Editing a nanobody against a TlpA family reductase

The surface this nanobody covers is mostly loops, bordered by short stretches of helix, with aromatic rings, prolines, exposed backbone and a few charges. It belongs to a TlpA family protein disulfide reductase from Taibaiella. Every structure and outcome described here is computed, and none is measured.

Target sequence: MKKLCFLVFVFSLLAAGSSRAQNIASYAADDLNKRTSGKDTIYIVNFWATWCIPCVKELPAFNKVQEAYKDRPVKVILVSFDFKEQYPDKLSAWVRKKQLKPEVAWFNETNPTLYIPKLAPEWEGGLPATILINNTTGERLVKAKEITFEELKTWIDKQL

Starting nanobody: QVQLVESGGGLAKPGGSLRLSCVATGTRLMAFRLGWYRQAPGKDRELVAEISVLEKTNYADSVKGRFTISRDDAKNAVYLQMSDLKSEDTAVYYCNIRNEGGPPLRDDEYDYWGQGTRVTVSS

The two are predicted to dock like this:
């Protein structure tokens, strides 16, 4: 008589807190370039931080773009320059409190001389900055200052 | 809250050297143009050295060839190496951060300043 002893160890997976930690992606410059490489989508990439007052003042314009183009091939990505110690939990909480609708990522770079040439060679590294990308046409626009909803709309509508 | 803390000041003899440090908390320095300013007694605050995000440097004529600004964005710090010190270098030295070519980072029109570190050069 063979005794089949299958000890099934059921490991209880406690996902407590991990879903919150996973809401905001960590992007190096190469990751961000891969994320924005699609040819069927217009990408709006904004660089900001919670400590950057002019950045925060313009964030409602990106919420407006997300809503106005929700059924169109337009993707907004908000790339945060916040402290490593703020990522992910404090940044996630801030994003929820401010009701930011677009995708938010945390920028995982430390050397501007390496990442700026990969992203936008004409960018001198100040905040806010927005990169507008149409890979189908090859058109790119870098706005190394504040941008309004009307400026975003004007550029996007030309692409669609 | 953004804070800048200078250190490394003190007393030096003419021809001596000092290394000033400024460490930031509450922000990432890699997004900023960084600077050292100084104010001697009875004088206006003046630019000593600045370094851009992309590490382009600018120096006051009075310190060229004697002072070197550098940044270590991974350590969140900016440095001023001072060599061949002269009595006219006696001042309170301040570190400063400014937005790189963009609007001011705060409503009060100015970027962030440290509280200063005193350098005294006496014969």
């Amino acid at each position: 008589m063979k005794k089949l002893c299958f000890l099934v160890f059921v490991f209880s997976l406690l996902a407590a807190g991990s879903s919150r930690a996973q809401n905001i992606a960590s992007y190096a410059a190469d990751d961000l370039n891969k994320r924005t490489s699609g040819k069927d989508t217009i990408y709006i990439v904004n660089f900001w931080a919670t400590w950057c007052i002019p950045c925060v003042k313009e964030l409602p314009a990106f919420n407006k773009v997300q809503e106005a183009y929700k059924d169109r091939p337009v993707k907004v990505i908000l790339v945060s320059f916040d402290f490593k110690e703020q990522y992910p939990d404090k940044l996630s909480a801030w994003v929820r409190k401010k009701q930011l609708k677009p995708e938010v990522a945390w920028f995982n770079e430390t050397n501007p001389t390496l990442y700026i040439p990969k992203l936008a060679p004409e960018w001198e590294g100040g905040l806010p900055a927005t990169i507008l990308i149409n890979n189908t046409t090859g058109e790119r626009l870098v706005k190394a200052k504040e941008i309004t909803f009307e400026e975003l709309k004007t550029w996007i509508d030309k692409q669609l | 809250q953004v804070q800048l803390v200078e250190s490394g000041g003190g007393l030096a003899k003419p021809g001596g050297s000092l290394r000033l440090s400024c460490v930031a908390t509450g922000t990432r320095l890699m997004a900023f143009r960084l600077g050292w300013y100084r104010q001697a007694p009875g004088k206006d605050r003046e630019l000593v050295a600045e370094i851009s995000v992309l590490e382009k440097t600018n120096y006051a004529d009075s310190v060229k060839g004697r002072f070197t600004i550098s940044r270590d964005d991974a350590k969140n710090a900016v440095y001023l190496q001072m060599s061949d010190l002269k009595s006219e270098d006696t001042a309170v030295y301040y570190c400063n951060i400014r937005n790189e070519g963009g609007p001011p980072l705060r409503d009060d029109e100015y970027d962030y300043w440290g509280q200063g570190t005193r350098v005294t050069v006496s014969s």

Numbering is sequential along each chain, not by an antibody scheme. All edits are in the binder's three binding loops, CDR1 to CDR3. Each variant is built on and compared with the current lead, initially the starting nanobody, and its edits carry forward only if it takes over.

Problem: How does R28L/Y112I, in CDR1 and CDR3, fare?

Solution: It ranks far lower. Binder R28 hydrogen-bonds to the backbone of target D82, F107 and E109, whereas leucine only rests against target W51 and F83. Binder position 112 loses a faint contact with target W51, and the pose shifts. Losing a hydrogen-bond donor may matter, though neither edit is tested alone.

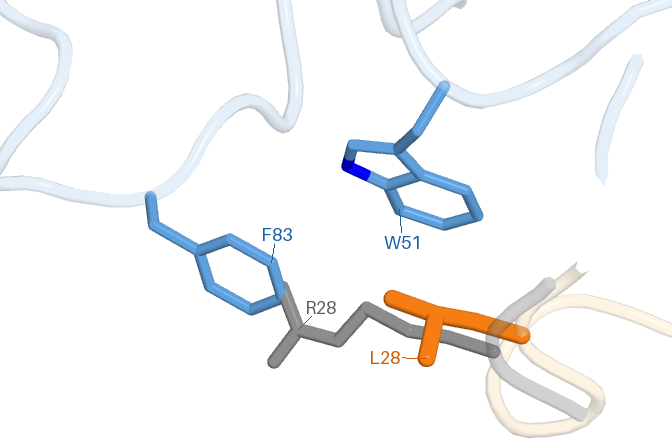
R28L is shown near target W51 and F83, with the old binder laid onto the new pose, the old side chain gray, the new one orange and target residues blue. Only one of the repeated predictions is pictured each time, with dashes for its possible hydrogen bonds; a bond that most other predictions lack is treated as absent in the text.

Problem: What follows from E100D/P103E, both in CDR3?

Solution: The modelled interface deteriorates. Binder E100 lies against target E124 despite their like charges, and the shorter aspartate only grazes it. Binder position 103 trades target P54 and P128 for K145, while binder L105 loses its backbone hydrogen bond to target I53. Removing the rigid proline may unsettle the loop.

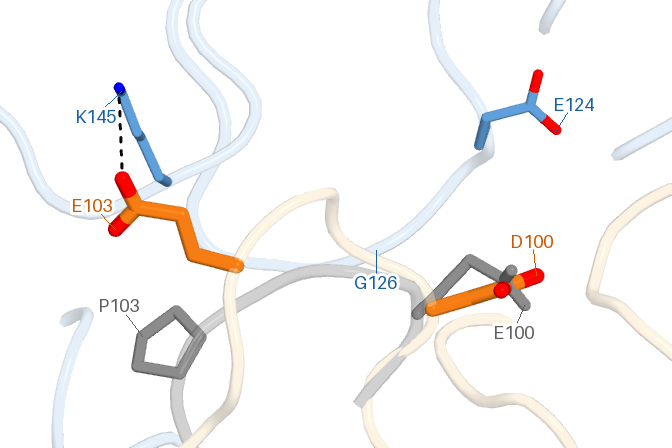
E100D/P103E is shown with target E124, G126 and K145, the old binder laid onto the new pose.

Problem: What does A31S/L54I do in CDR1 and CDR2?

Solution: It is far inferior by the score, with no reliable placement on the target. In the current lead, binder A31 meets target F81 and L127, and binder L54 meets target P112, T113 and I116. These largely nonpolar sites may disfavor a hydroxyl at 31 or branching near the backbone at 54.

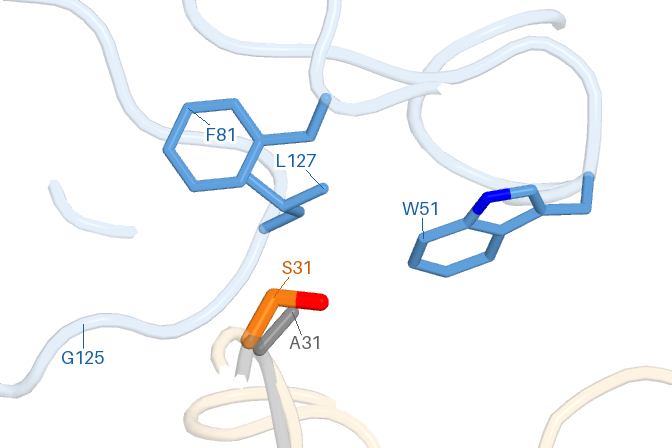
A31S is shown with target W51, F81, G125 and L127.

Problem: How does F32Y/E100P, in CDR1 and CDR3, compare?

Solution: It is predicted to bind much more weakly. Binder Y32 keeps phenylalanine's contact with target W51, and binder position 100 moves from target E124 to G126. Proline removes a repulsion but constrains the backbone. The contacts alone do not explain so large a drop.

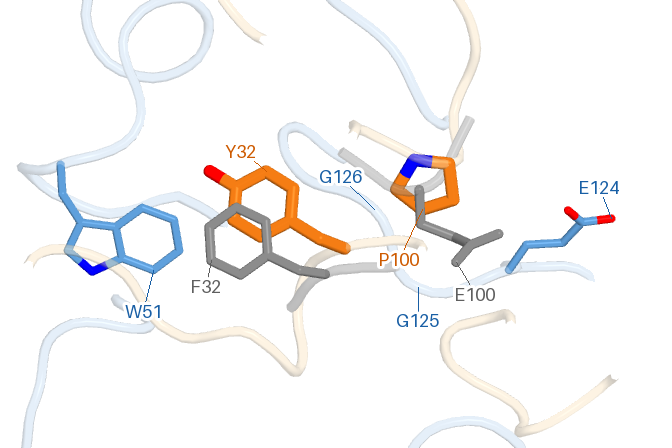
F32Y/E100P is shown with target W51, E124, G125 and G126.

Problem: What happens with L54G/R106V, in CDR2 and CDR3?

Solution: The ranking falls steeply, and the pose is uncertain. Glycine removes the binder side chain covering target P112, T113 and I116, a plausible cost. Valine also shortens binder R106, which lies against target I53, so the cause is unresolved.

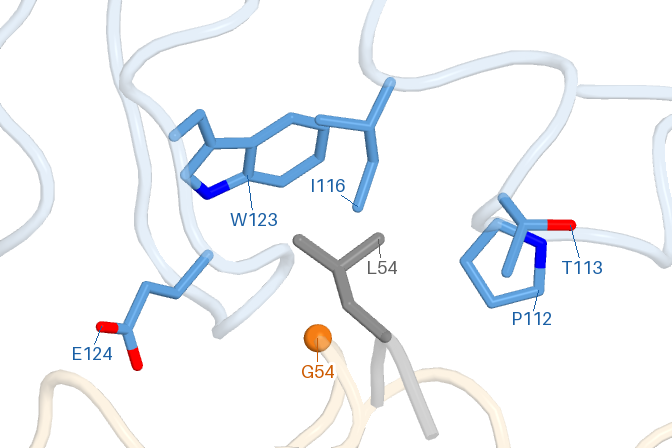
L54G is shown with target P112, T113 and I116.

Problem: Where does R28K/R106G, in CDR1 and CDR3, rank?

Solution: Far lower, without a dependable pose. Lysine keeps the charge of binder R28 but offers fewer hydrogen-bond donors to the target backbone. Glycine removes the binder side chain beside target I53 and adds flexibility. Their effects cannot be separated.

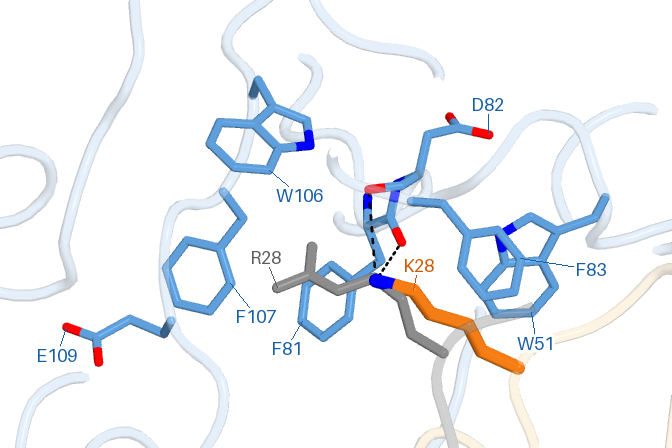
R28K is shown with target F81, D82, F83, F107 and E109.

Problem: What comes of M30W/L105F, in CDR1 and CDR3?

Solution: The modelled interface deteriorates sharply, leaving no trustworthy pose. Binder M30 nestles among target residues including F81, T110, P112 and Y115, while binder L105 touches target C52. Rigid aromatic rings may be too bulky at one or both sites.

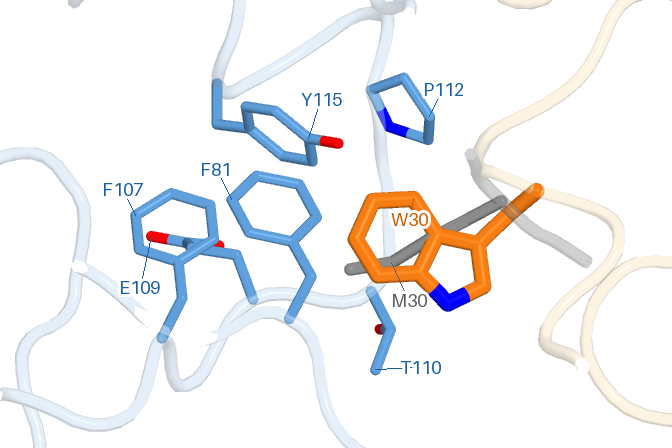
M30W is shown with target F81, T110, P112 and Y115.

Problem: How does M30I/N99R, in CDR1 and CDR3, fare?

Solution: It ranks higher and becomes the current lead. Binder I30 keeps target F81, T110, P112 and Y115 but releases F107 and E109. Binder position 99 exchanges a hydrogen bond to the backbone of target L127 for a salt bridge with target E146. Compact packing, charge pairing or both could account for the gain. Binder R28 now bonds to the backbone of target F81 and touches W51, and binder Y110 reaches target P54.

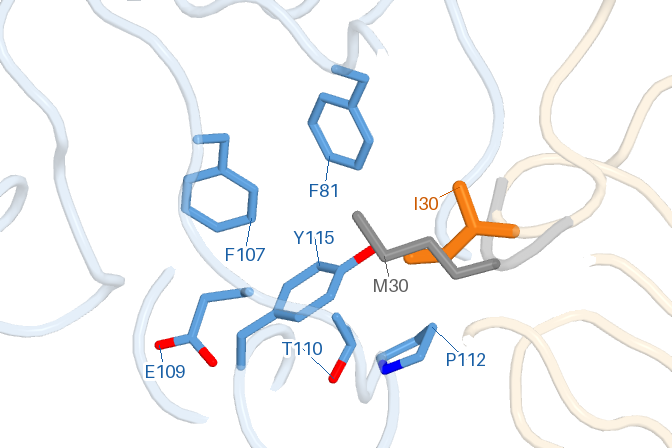
M30I is shown with target F81, F107, E109, T110, P112 and Y115.

Problem: What does R28K/G102P do in CDR1 and CDR3?

Solution: It is far inferior by the score and cannot be placed with confidence. Binder R28 lies against target W51 and F83, while binder G102 has no steady target contact. Proline may forbid a loop shape that glycine allows, but lysine's share is unknown.

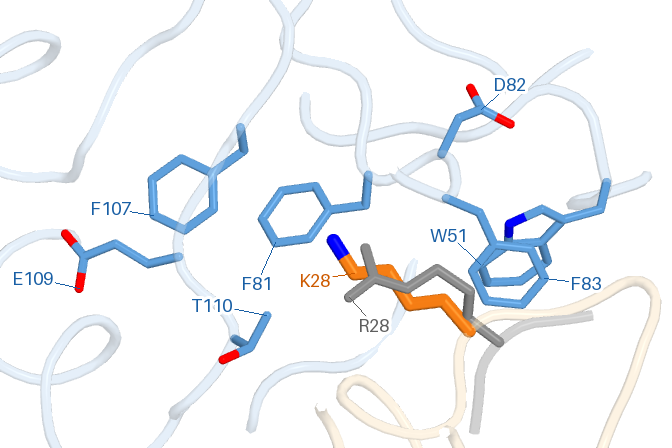
R28K is shown with target W51, F81 and F83.

Problem: What follows from E100R/G102L, both in CDR3?

Solution: Predicted binding is much weaker, and no reliable pose emerges. Reversing the charge of binder E100 could in principle attract target E124, but no such pairing is established. Arginine may fit poorly, or the loop may need glycine at 102.

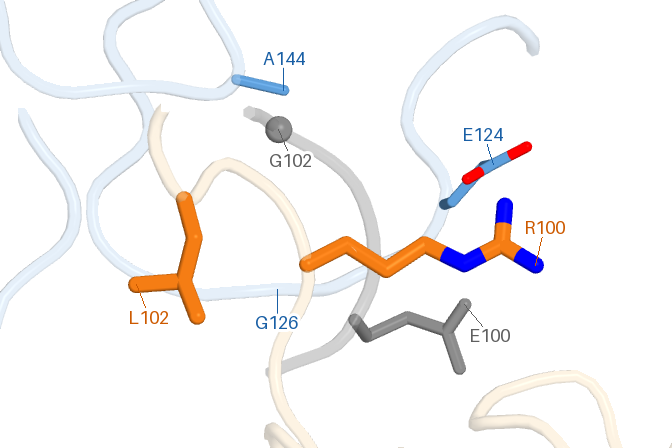
E100R/G102L is shown with target E124, G126 and A144, the variant laid onto the earlier design's pose.

Problem: How does A31V/R106D, in CDR1 and CDR3, compare?

Solution: The modelled interface improves, and this variant becomes the current lead. Binder A31 touches only target L127 in the previous lead, whereas valine also reaches W51 and F81. Binder position 106 has no steady contact before or after, and binder E55 leaves target T113. Fuller nonpolar packing is the likelier explanation, although aspartate could contribute indirectly.

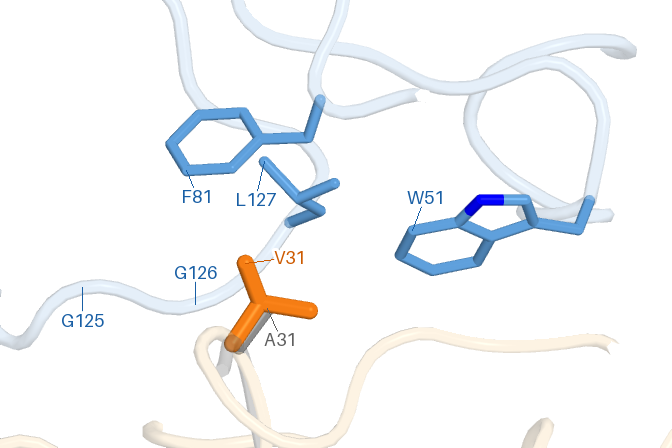
A31V is shown with target W51, F81 and L127.

Problem: What happens with L54H/Y110V, in CDR2 and CDR3?

Solution: It ranks far lower. Binder H54 keeps target I116, touches E124 and hydrogen-bonds to the backbone of W123, but gives up P112 and T113. Binder V110 loses tyrosine's contacts with target C52 and P54. The new polar contact apparently cannot repay the lost packing.

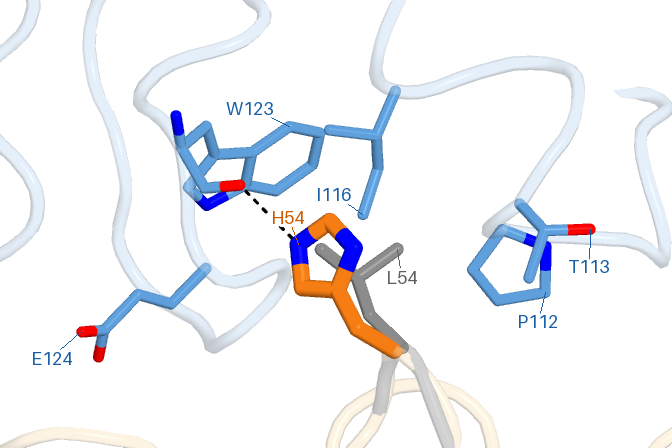
L54H is shown with target P112, T113, I116, W123 and E124.

Problem: Where does V53L/G101M, in CDR2 and CDR3, rank?

Solution: Far below the current lead, with its placement uncertain. Binder V53 sits against target P112 and G125, and binder G101 brushes target E124. Both replacements are larger, so crowding is possible at either site.

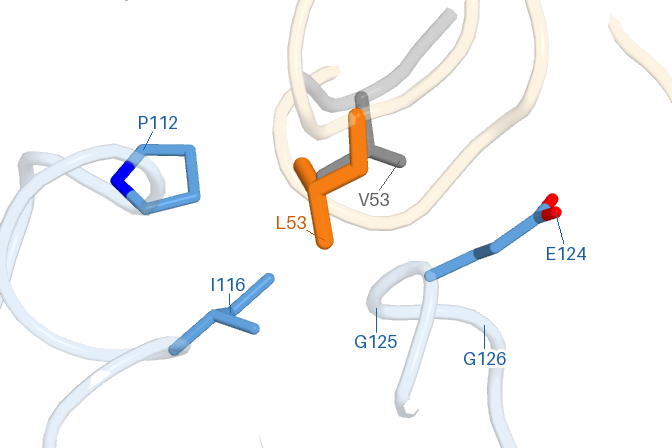
V53L is shown with target P112, I116, E124 and G125.

Problem: What comes of V31I/F32V, both in CDR1?

Solution: It is predicted to bind far more weakly and has no dependable pose. Isoleucine may overfill the space binder V31 occupies between target W51, F81 and L127. Binder F32 only grazes target W51, but its ring could support the loop.

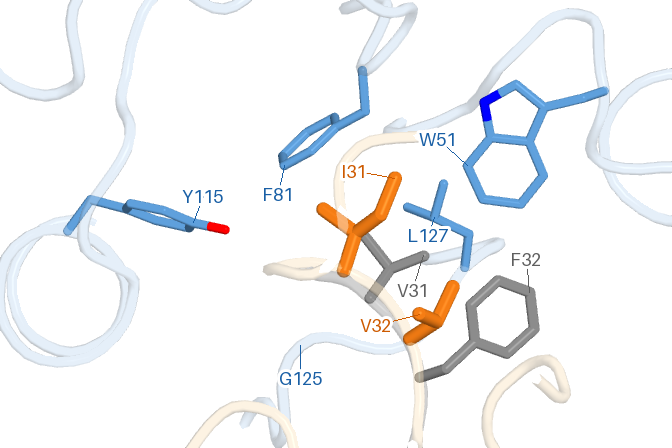
V31I/F32V is shown with target W51, F81 and L127.

Problem: How does G26R/Y110E, in CDR1 and CDR3, fare?

Solution: It is inferior by the score. Binder R26, like glycine, only skims target W51 and F83. Binder E110 loses tyrosine's packing on target C52 and P54. That loss may contribute, as may the reduced backbone freedom at 26.

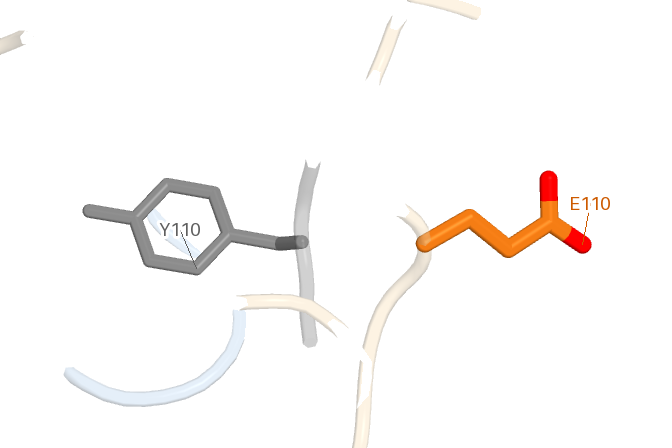
Y110E is shown with the old binder laid onto the new pose and no target residue close enough to draw.

Problem: What does F32W/Y110V do in CDR1 and CDR3?

Solution: The ranking is about unchanged, and the current lead stays. Binder W32 remains in light contact with target W51, and binder V110 again loses target C52 and P54. Tyrosine is therefore dispensable here, unless tryptophan compensates for it. This points toward L54H as the main cost in L54H/Y110V.

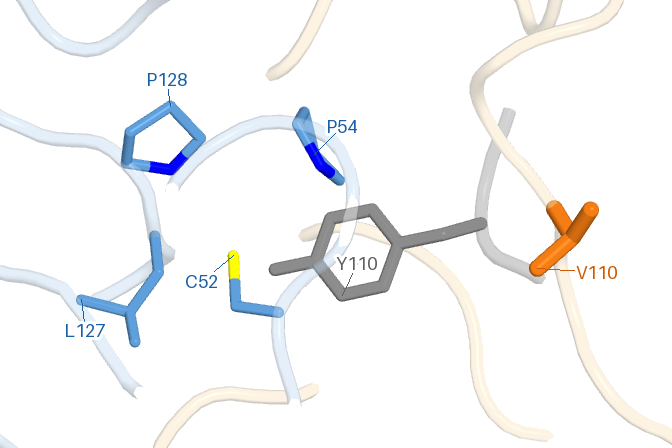
Y110V is shown with target C52, P54, L127 and P128.

Problem: How does T27V/R28K, both in CDR1, compare?

Solution: It ranks about level, leaving the current lead in place. Binder V27 touches target W51 as threonine does. Binder K28 preserves the packing on target W51 and F83 and the hydrogen bond to the backbone of F81. The earlier drops with R28K may thus reflect its partner edits or the different leads.

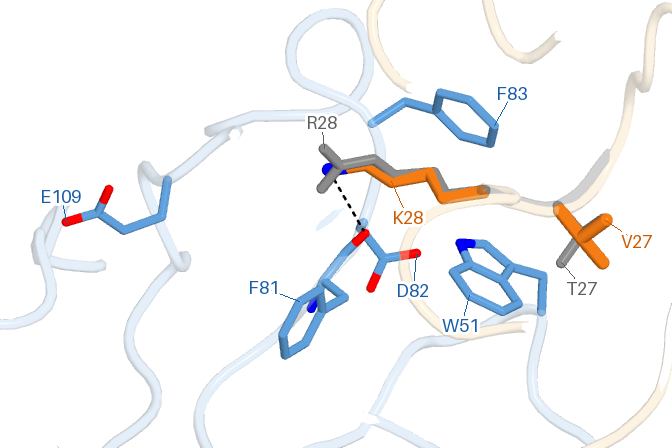
T27V/R28K is shown with target W51, F81 and F83.

Problem: What follows from G26F/G101Y, in CDR1 and CDR3?

Solution: The modelled interface deteriorates greatly. Binder Y101 goes from glycine's light touch on target E124 to packing on G126, L127 and A144 and bonding to the backbone of P128. Binder F26 stays marginal, and binder T27 loses target W51. The added contacts do not explain the drop, which may reflect strain from replacing glycines.

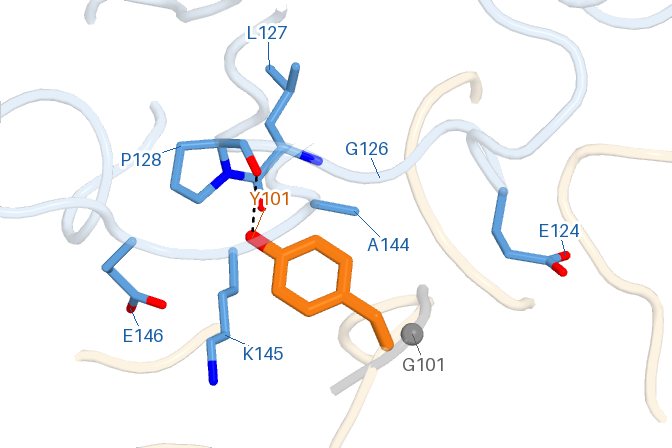
G101Y is shown with target G126, L127, P128 and A144.

The best design overall carries M30I/A31V/N99R/R106D. It ranks far above the starting nanobody, and its predicted interface is confident.

Final nanobody: QVQLVESGGGLAKPGGSLRLSCVATGTRLIVFRLGWYRQAPGKDRELVAEISVLEKTNYADSVKGRFTISRDDAKNAVYLQMSDLKSEDTAVYYCNIRREGGPPLDDDEYDYWGQGTRVTVSS

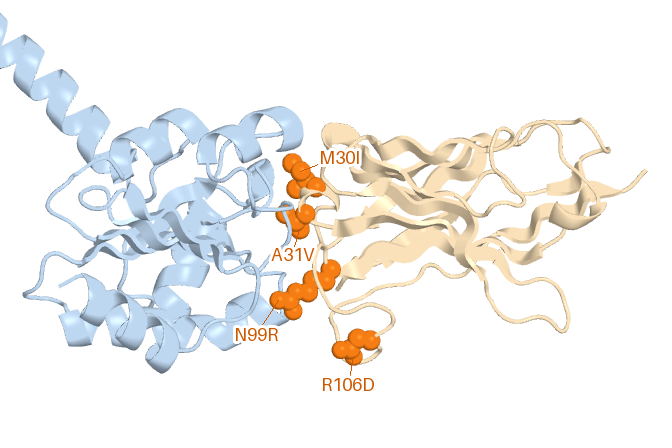
The whole final complex is shown with the target pale blue, the binder pale orange and side chains that differ from the start as orange spheres.

The predictions favor compact nonpolar side chains at the heart of this interface: binder I30 against target F81, T110 and P112, and binder V31 against target W51, F81 and L127. Binder V53 and L54 extend that packing over target P112, T113, I116 and G125. Around it, they favor a long, positively charged donor at binder 28, arginine or in one setting lysine, for the backbone of target F81, and arginine at binder 99 for target E146. Binder 27 accepts threonine or valine beside target W51, and the packing of binder Y110 on target C52 and P54 appears less critical.

Because the edits come in pairs, the cautions are inferences too. The predictions disfavor bulkier residues than these at binder 30, 31 and 53, serine at 31, and replacing binder L54, P103 or the glycines at 26, 101 and 102. They also favor keeping binder E100, despite the like charge of target E124 beside it.